# Designing an antibody Fv against a DUF4258 domain-containing protein

Target, from Candidatus Taylorbacteria: MKLRFSYHCQFRLYERKIDIDHIKKAIIVPDIKQDVSEGRTKVQKKIGEKIIKVVYYKSTYKDKKEEYNIITAYYL

Starting Fv, numbered sequentially along each chain: VH: QVQLQESGGDLVKPGGSLRLSCAASGFTSRRAVDNWVRQAPGKGLEWLSSISSSGGTTNYADSVKGRFTISRDNAKNSLYLQMNSLRAEDTAVYYCARWEFDDPDSILHAYWGQGTLVTVSS VL: QSALTQPPSASGSPGQSVTISCTGTSSDDDYDNKISWYQQHPGKAPKLMIYEVSKRPSGVPDRFSGSKSGNTASLTVSGLQAEDEADYFCSSLDVNFRVVFGGGTKLTVL

This is the structural model for those sequences.
């Protein structure tokens, strides 16, 4: 799995202290998954006492493996 | 325009301590990461530490972790590096640097100060 | 994050092109680090020339270009001019804003 972040998204995740492994878990084994507009996907997963929400879109570039472009993530 | 000015570089003995300051002037974005980077004489660049613009998140290079502490005072637009247990290999020019991120294109602006010299010698 | 390897020197004649390589490994295969290039003239602070592998900041001439293939990033300087003689450093920024710099390449314009 390949994750990609804009500087803006990366900065927000850094300030929010989002655990990147929680993002990966929410994408791989979501509790809730919803396809939304503009090719985006929303996923949600409970991890311990926290619930993480992640919004992403997938892309493929030059026959590479699928890339997960993270738009945002936050804990409830 | 953001301008950065380091101060506090000095000659210190091994085992000593020193506090560096970096004053920012001009308007600053709240979406920035501030950094300390050093360059030993005739050598390359070494990143040491970063702090988020809120001050809530910090990181350190392994070479300085436990000895150096980065901090900031947003009311004074100032960045600090507290250096303890100094060693000869800490001799370098110390730069502060700011990376600002513009939306929506995620444009990086990198600002650097002119550096302050720290010499650690007996 | 791993060390970045650059050749210690590179050279070219005015008007020619030169390419500087930056080879490194990541300890995390799940995301690509962001690659930047800095120019440093003697006694001066570094200047950002390229970010996110291939993007140029405003004010950097388009004769500076960046690319990446596999584990190697490249800076290409075309139309070499005397003022391009400087040290060039690549850097890698991970998801947690930790940074590693390459050892630097001294570019000589012959």
């Amino acid at each position: 799995m390949k994750l990609r972040f804009s500087y803006h998204c990366q900065f927000r995740l850094y300030e929010r202290k989002i655990d990147i492994d929680h993002i990966k878990k929410a994408i791989i084994v979501p509790d809730i998954k919803q396809d939304v507009s503009e090719g985006r996907t929303k996923v949600q997963k409970k991890i311990g006492e926290k619930i993480i929400k992640v919004v992403y879109y997938k892309s493929t570039y030059k026959d590479k493996k699928e890339e997960y472009n993270i738009i945002t993530a936050y804990y409830l | 325009q953001v301008q950065l000015q380091e101060s506090g570089g000095d000659l210190v003995k091994p085992g000593g301590s020193l506090r560096l300051s970096c004053a920012a002037s001009g308007f600053t974005s709240r979406r920035a990461v501030d950094n300390w980077v050093r360059q030993a004489p005739g050598k390359g660049l070494e990143w040491l530490s970063s702090i988020s613009s809120s001050g809530g998140t910090t990181n350190y290079a392994d070479s300085v972790k436990g000895r150096f502490t980065i901090s900031r005072d947003n009311a004074k637009n100032s960045l600090y590096l507290q250096m303890n247990s100094l060693r000869a290999e800490d001799t370098a020019v110390y730069y502060c640097a700011r990376w600002e991120f513009d939306d929506p294109d995620s444009i990086l602006h990198a600002y650097w100060g002119q550096g302050t010299l720290v010499t650690v010698s007996s | 994050q791993s060390a970045l390897t650059q050749p210690p020197s590179a050279s070219g004649s005015p008007g020619q092109s030169v390419t500087i390589s930056c080879t490194g490994t990541s300890s995390d295969d799940d995301y690509d680090n962001k690659i930047s290039w800095y120019q440093q003239h003697p006694g001066k602070a570094p200047k950002l020339m390229i970010y996110e592998v291939s993007k140029r900041p405003s004010g950097v001439p388009d004769r500076f270009s960046g690319s990446k293939s596999g584990n190697t990033a490249s800076l290409t300087v075309s139309g070499l001019q005397a003022e391009d003689e400087a040290d060039y450093f690549c850097s890698s920024l991970d998801v947690n804003f930790r940074v590693v710099f390459g050892g630097g390449t001294k570019l000589t314009v012959l």

All structures and outcomes here are model predictions, untested by experiment.

## CDR-H2 and target Tyr14

Problem 1. Heavy-chain Thr57 and Ser106 hydrogen-bond to the backbone of target Tyr14 and Tyr7, respectively; the backbones of light-chain Asp29 and Asp94 bond to target Lys2 and Gln10. Give a verdict on heavy-chain T57Y+S106Y with light-chain D29I+D94N: tighter, looser or unchanged predicted binding?

Solution. Far looser, by prediction. No reliable complex emerges. Tyrosines may crowd these close backbone approaches, but no single substitution can be blamed.

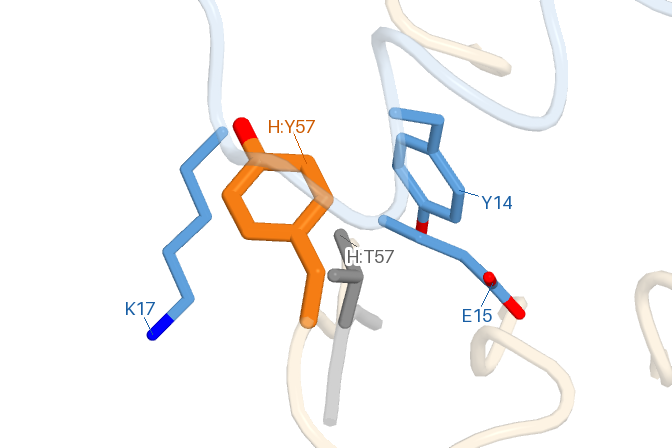
Heavy-chain T57Y near target Tyr14, Glu15 and Lys17, with old side chains gray, new ones orange and target residues blue. Only one of the repeated predictions is pictured each time, with dashes for its possible hydrogen bonds; the discussion ignores those that don't recur across predictions.

Problem 2. Heavy-chain Ser52 lies against target Tyr14 and Glu15. Light-chain Tyr31 touches target Leu3, Asp94 bonds to target Gln10, and Phe97 covers target Gln10, Phe11 and Tyr14. How does heavy-chain S52I with light-chain Y31E+D94T+F97L compare with the parent sequence, the best design so far?

Solution. Far behind in predicted binding, with no dependable placement. Added bulk at heavy-chain 52 and lost aromatic surface are both plausible causes.

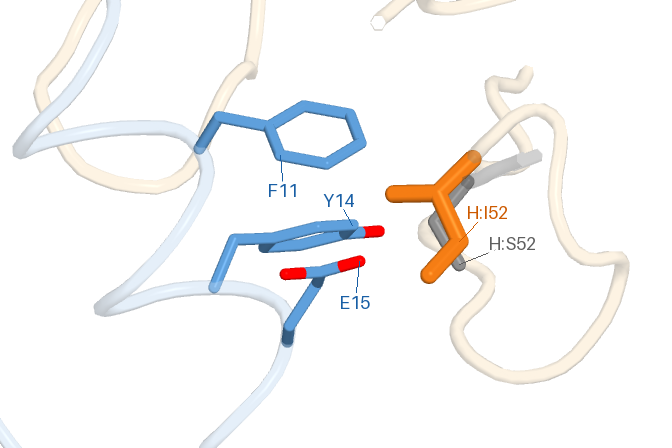
Heavy-chain S52I near target Phe11, Tyr14 and Glu15.

Problem 3. Light-chain Lys34 bonds to the target's Phe5 backbone and rests on its Tyr7; heavy-chain Thr58 grazes target Tyr14. State whether heavy-chain S52L+T58S with light-chain K34E+F97Q, which again replaces Ser52 and Phe97, is favourable for predicted binding.

Solution. Strongly unfavourable in the model, which cannot settle on an arrangement. One possible reason is that glutamate cannot donate a hydrogen bond to a backbone carbonyl as lysine can.

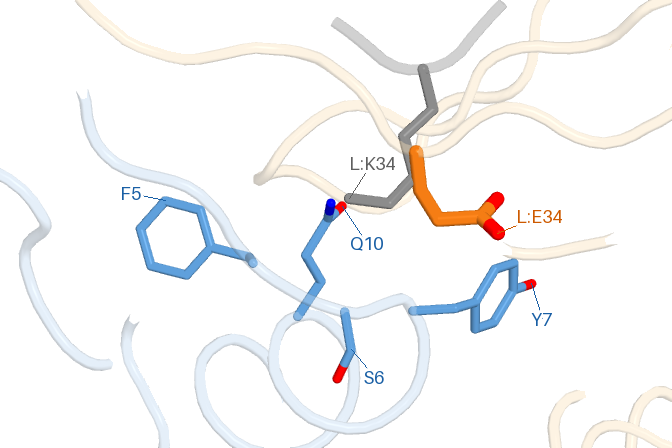
Light-chain K34E near target Phe5, Ser6, Tyr7 and Gln10.

Problem 4. Heavy-chain Gly56 bonds through its backbone to target Lys17, while Thr57 holds target Tyr14. Would dropping heavy-chain G56S+T57S from the panel mean missing a better binder?

Solution. Yes: it is predicted to bind better and becomes the parent sequence. Ser56 adds a hydrogen bond to the target's Glu15 backbone, Ser57 preserves the threonine's contacts, and heavy-chain Ser106 now touches target Ser6. Small hydroxyl side chains seem to suit this exposed backbone, though the pair shares the credit.

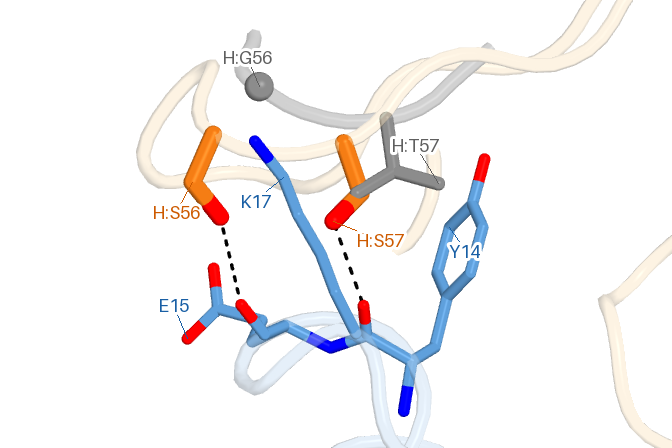
Heavy-chain G56S+T57S near target Tyr14, Glu15 and Lys17.

Problem 5. Heavy-chain Ser52 now hydrogen-bonds to target Glu15. Light-chain Asp28 brushes target Lys2, while Asp30 and Asp32 form salt bridges with target Lys24 and Lys2. Does heavy-chain S52I with light-chain D28Y+D30V+D32Y tend to improve or spoil binding?

Solution. It is predicted to spoil it badly, leaving no credible complex. Removing acids opposite lysines probably costs attraction, although S52I may also contribute.

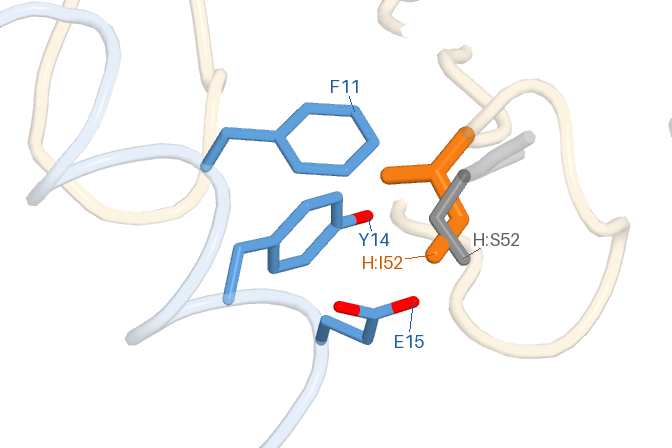
Heavy-chain S52I beside target Phe11, Tyr14 and Glu15.

Problem 6. Heavy-chain Asn59 only skims target Tyr14, as light-chain Asp28 does target Lys2. What is the verdict on heavy-chain N59Q with light-chain D28L?

Solution. Looser predicted binding. Gln59 reaches target Tyr14, but Leu28 makes no lasting contact. Heavy-chain Ser106 loses target Ser6 and His8, and light-chain Tyr31 loses target Leu3. These indirect losses may outweigh the local gain.

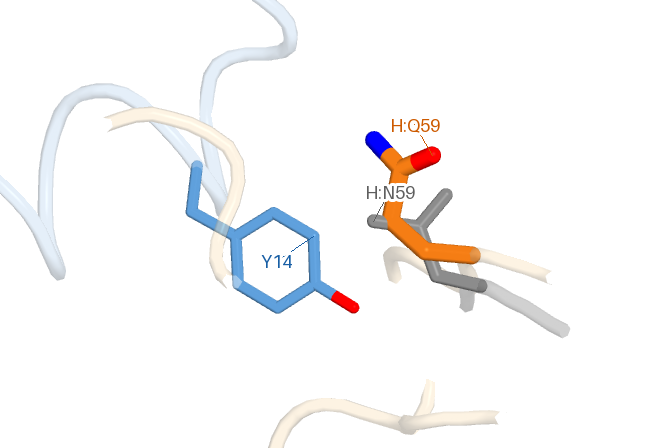
Heavy-chain N59Q near target Tyr14.

## CDR-L3 and the target's aromatic helix

Problem 7. Light-chain Asn96 grazes target Gln10 and Tyr14, and Phe97 sits against both and target Phe11. How does light-chain N96A+F97L stack up against the parent sequence?

Solution. Behind it in predicted binding. Ala96 just brushes target Tyr14, Leu97 loses target Phe11, and heavy-chain Ser106 loses target Ser6. Leucine probably spans this patch less well than a flat ring.

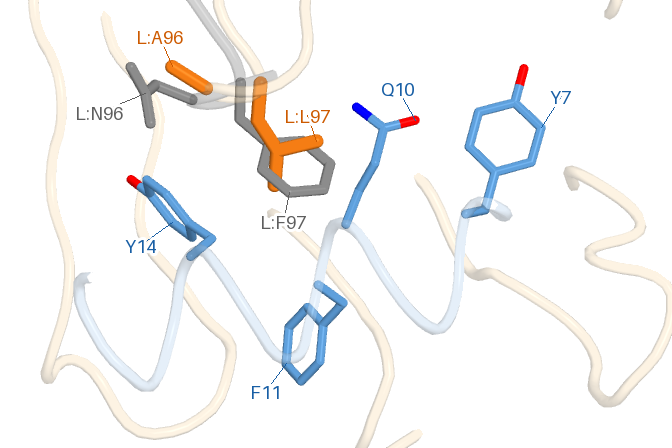
Light-chain N96A+F97L near target Tyr7, Gln10, Phe11 and Tyr14.

Problem 8. Heavy-chain Ser53 skims target Phe11 and Glu15, and Ser56 bonds to target Glu15 and Lys17. Light-chain Leu93 touches target Tyr7, and Phe97 spans the neighbouring aromatics. Is heavy-chain S53G+S56I with light-chain L93N+F97Y favourable or unfavourable?

Solution. Unfavourable for predicted binding. Tyr97 keeps the ring contacts and bonds to the target's Phe11 backbone, and Gly53 bonds to target Glu15. However, Ile56 trades its hydrogen bonds for contact with target Lys17, Asn93 leaves target Tyr7, and heavy-chain contacts with target Ser6 and His8 fall away. The losses apparently dominate.

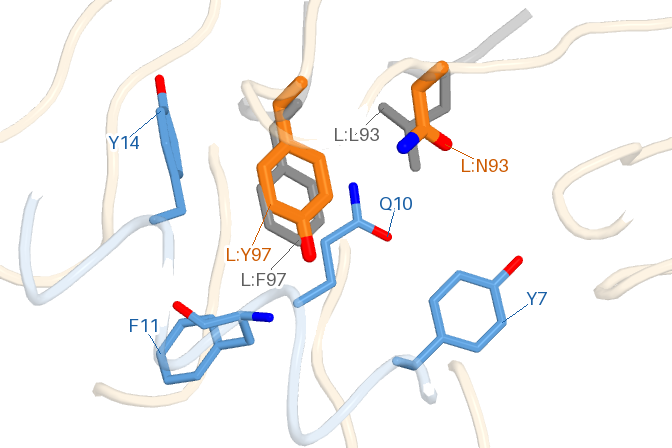
Light-chain L93N+F97Y near target Tyr7, Gln10, Phe11 and Tyr14.

## Around target Tyr7 and the N-terminal segment

Problem 9. Heavy-chain Arg31 contacts target His8 and Phe11, Ser56 bonds to target Glu15 and Lys17, and Ser106 engages target Ser6 through His8. Light-chain Asp32 pairs with target Lys2. Would skipping heavy-chain R31S+S56G+S106D with light-chain D32E forfeit a better binder?

Solution. No, predicted binding is about the same, so the parent sequence stays. Asp106 reproduces serine's contacts. Ser31 loses target His8, Gly56 loses target Glu15, and Glu32 loses the salt bridge. Those contacts may be dispensable, or the effects may cancel.

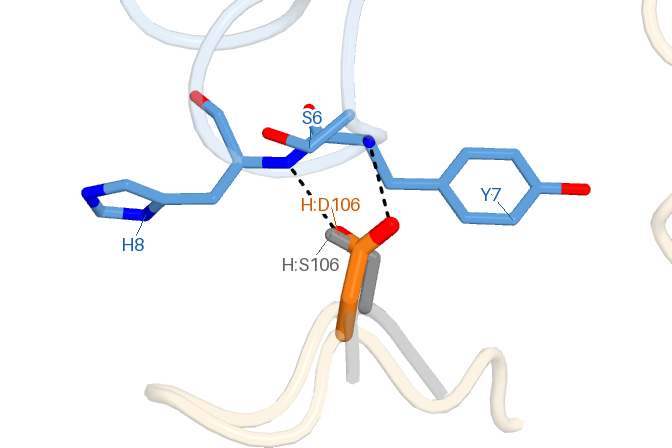
Heavy-chain S106D near target Ser6, Tyr7 and His8.

Problem 10. Heavy-chain Val33 nestles against target Phe11 and Tyr14, and Leu108 against target Tyr7. Is heavy-chain V33T+L108K expected to improve or spoil binding?

Solution. To spoil it severely; the model finds no convincing complex. Both substitutions put polar groups against aromatic rings, where shedding water is probably costly.

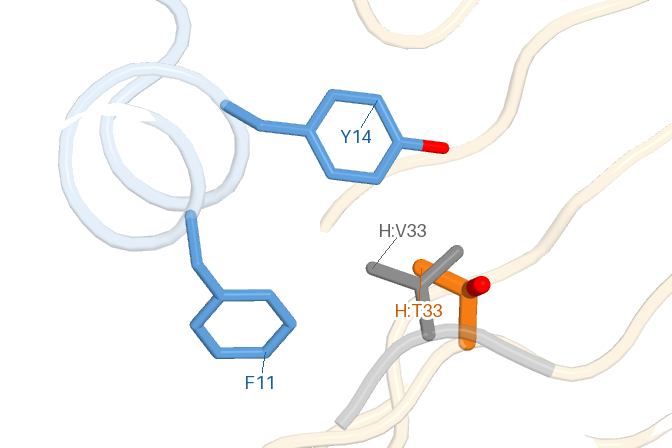
Heavy-chain V33T near target Phe11 and Tyr14.

Problem 11. Heavy-chain Phe101 contacts target Tyr7 and Phe11. Light-chain Asp30 and Asp32 pair with target lysines, and Val95 touches target Phe5, Gln10 and Ile20. Is heavy-chain F101R with light-chain D30L+D32N+V95T tighter, looser or the same?

Solution. Much looser by prediction, without a trustworthy binding mode. Hydrophobic positions turn polar while salt-bridging acids disappear, and either could be responsible.

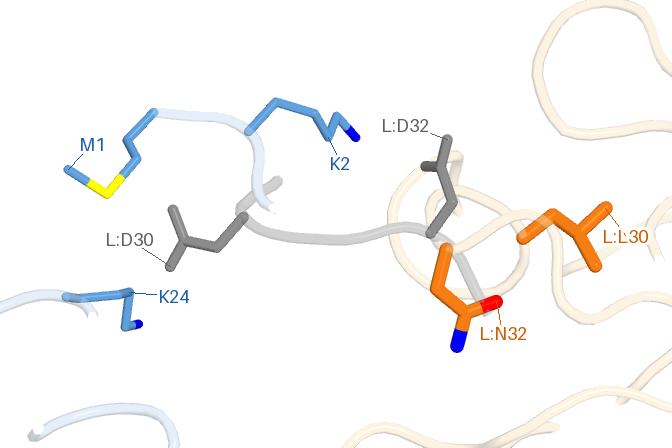
Light-chain D30L+D32N, laid onto the earlier design's pose, near target Met1, Lys2 and Lys24.

Problem 12. Heavy-chain Ser106 engages target Ser6 through His8, while Ile107 has no lasting contact. Light-chain Lys34 meets target Phe5 and Tyr7, and Val95 meets target Phe5, Gln10 and Ile20. How does heavy-chain S106D+I107S with light-chain K34R+V95I compare with the parent sequence?

Solution. Ahead in predicted binding, so it becomes the parent sequence. Arg34 keeps lysine's contacts and adds a hydrogen bond to target Gln10, plausibly through its broader guanidinium group. Ile95 retains valine's partners and may fill the space better. Asp106 loses the bond to target His8, Ser107 grazes target Tyr7, and some light-chain contacts with target Leu3 and Tyr7 fade. No substitution's share is isolated.

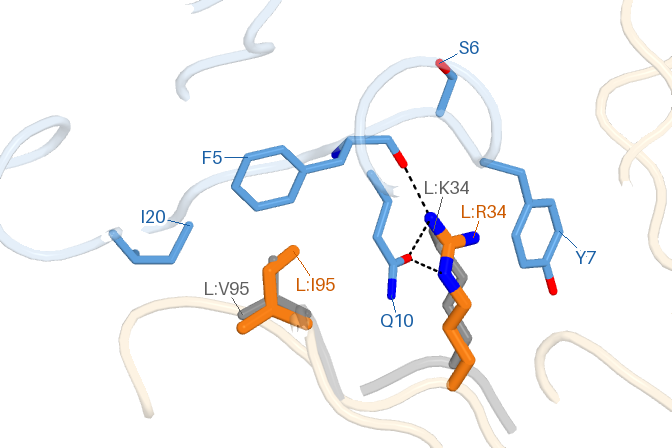
Light-chain K34R+V95I near target Phe5, Ser6, Tyr7, Gln10 and Ile20.

Problem 13. Heavy-chain Val33 and Leu108 contact the target's aromatic helix; light-chain Asp29 and Tyr31 lightly touch its N-terminal segment. State whether heavy-chain V33N+L108A with light-chain D29E+Y31Q is favourable.

Solution. Strongly unfavourable for predicted binding. Glu29 gains a salt bridge with target Lys24, Gln31 bonds to the target's Phe5 backbone, and Ala108 still touches target Tyr7. But Asn33 loses target Phe11, while heavy-chain Ser57 and light-chain Asp30 lose backbone bonds to target Tyr14 and Leu3. New polar contacts apparently cannot compensate.

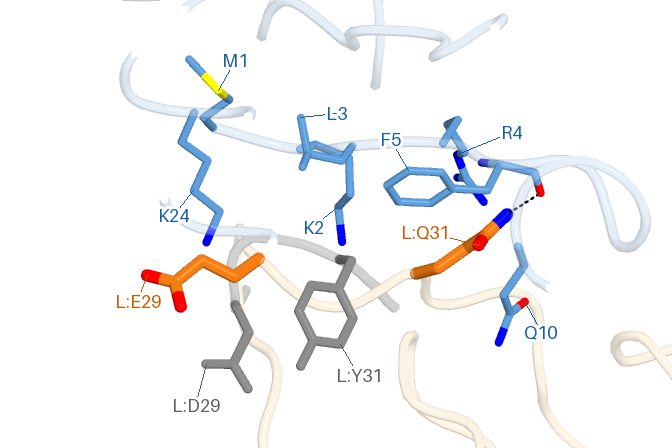
Light-chain D29E+Y31Q near target Met1 through Phe5, Gln10 and Lys24.

## Beside target His8

Problem 14. Heavy-chain Arg31 contacts target His8 and Phe11 but lies near the like-charged target Arg12; heavy-chain Asp102 has no persistent partner. Would leaving out heavy-chain R31S+D102P mean missing a better binder?

Solution. No, it is predicted to bind about equally, and the parent sequence stays. Ser31 still bonds to target His8 and touches target Phe11, while Pro102 skims target His8. Relieved repulsion may offset the smaller contact surface.

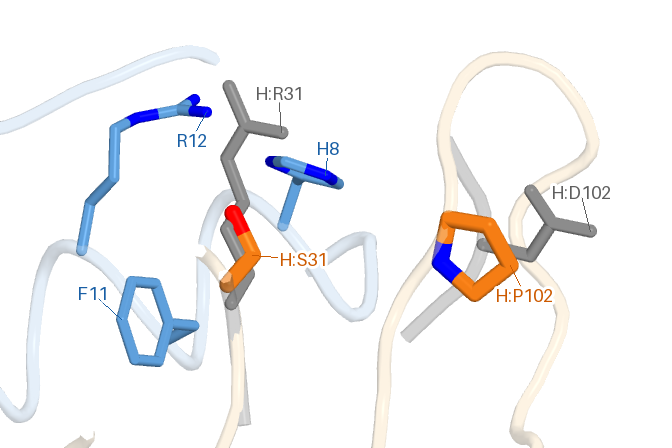
Heavy-chain R31S+D102P near target His8, Phe11 and Arg12.

Problem 15. Heavy-chain Arg31 and Asp103 both hydrogen-bond to target His8. Does heavy-chain R31S+D103E improve or spoil predicted binding?

Solution. It seems to do neither. Ser31 only grazes target Phe11, and Glu103 touches target His8 without bonding. Heavy-chain Ser50 and Ser54 gain bonds to target Tyr14 and Glu15, perhaps compensating.

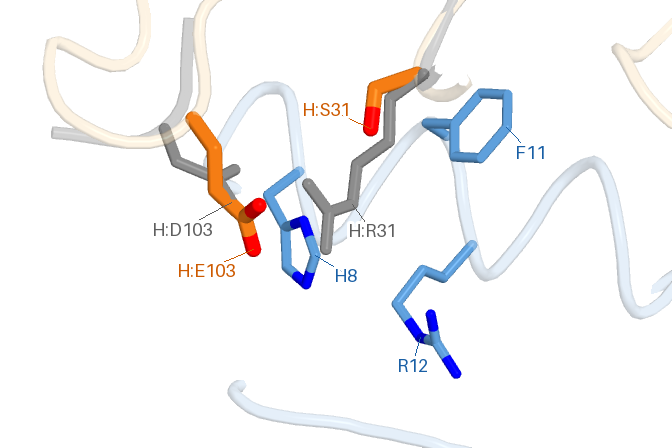
Heavy-chain R31S+D103E near target His8, Phe11 and Arg12.

## The whole interface

The best design comes from round 12 and carries heavy-chain G56S+T57S+S106D+I107S with light-chain K34R+V95I. It is predicted to bind far better than the start, with moderate confidence in its interface.

Final Fv: VH: QVQLQESGGDLVKPGGSLRLSCAASGFTSRRAVDNWVRQAPGKGLEWLSSISSSGSSTNYADSVKGRFTISRDNAKNSLYLQMNSLRAEDTAVYYCARWEFDDPDDSLHAYWGQGTLVTVSS VL: QSALTQPPSASGSPGQSVTISCTGTSSDDDYDNRISWYQQHPGKAPKLMIYEVSKRPSGVPDRFSGSKSGNTASLTVSGLQAEDEADYFCSSLDINFRVVFGGGTKLTVL

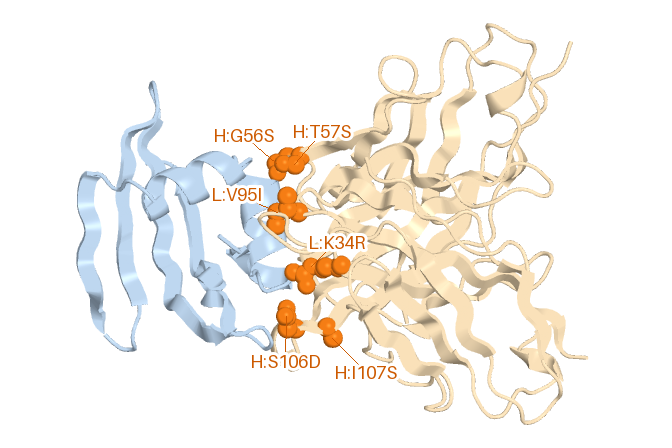
The final complex, with the target pale blue, the binder pale orange and side chains differing from the start as orange spheres.

Although inferred from combined substitutions, the predictions favour hydrophobic cover for target Tyr7, Phe11 and Tyr14, supplied by heavy-chain Val33, Phe101 and Leu108 and light-chain Phe97. Near target Phe5 and Gln10, they favour a branched hydrophobe at light-chain 95 and a long, positive hydrogen-bond donor at light-chain 34.

At the edges, they favour small residues at heavy-chain 52, 56 and 57, serine or aspartate at heavy-chain 106, and acids at light-chain 30 and 32 facing target Lys24 and Lys2. Heavy-chain 31 tolerates serine. They disfavour bulk against the target's backbone, polar replacements at the hydrophobic positions, and removal of the acids opposite its lysines.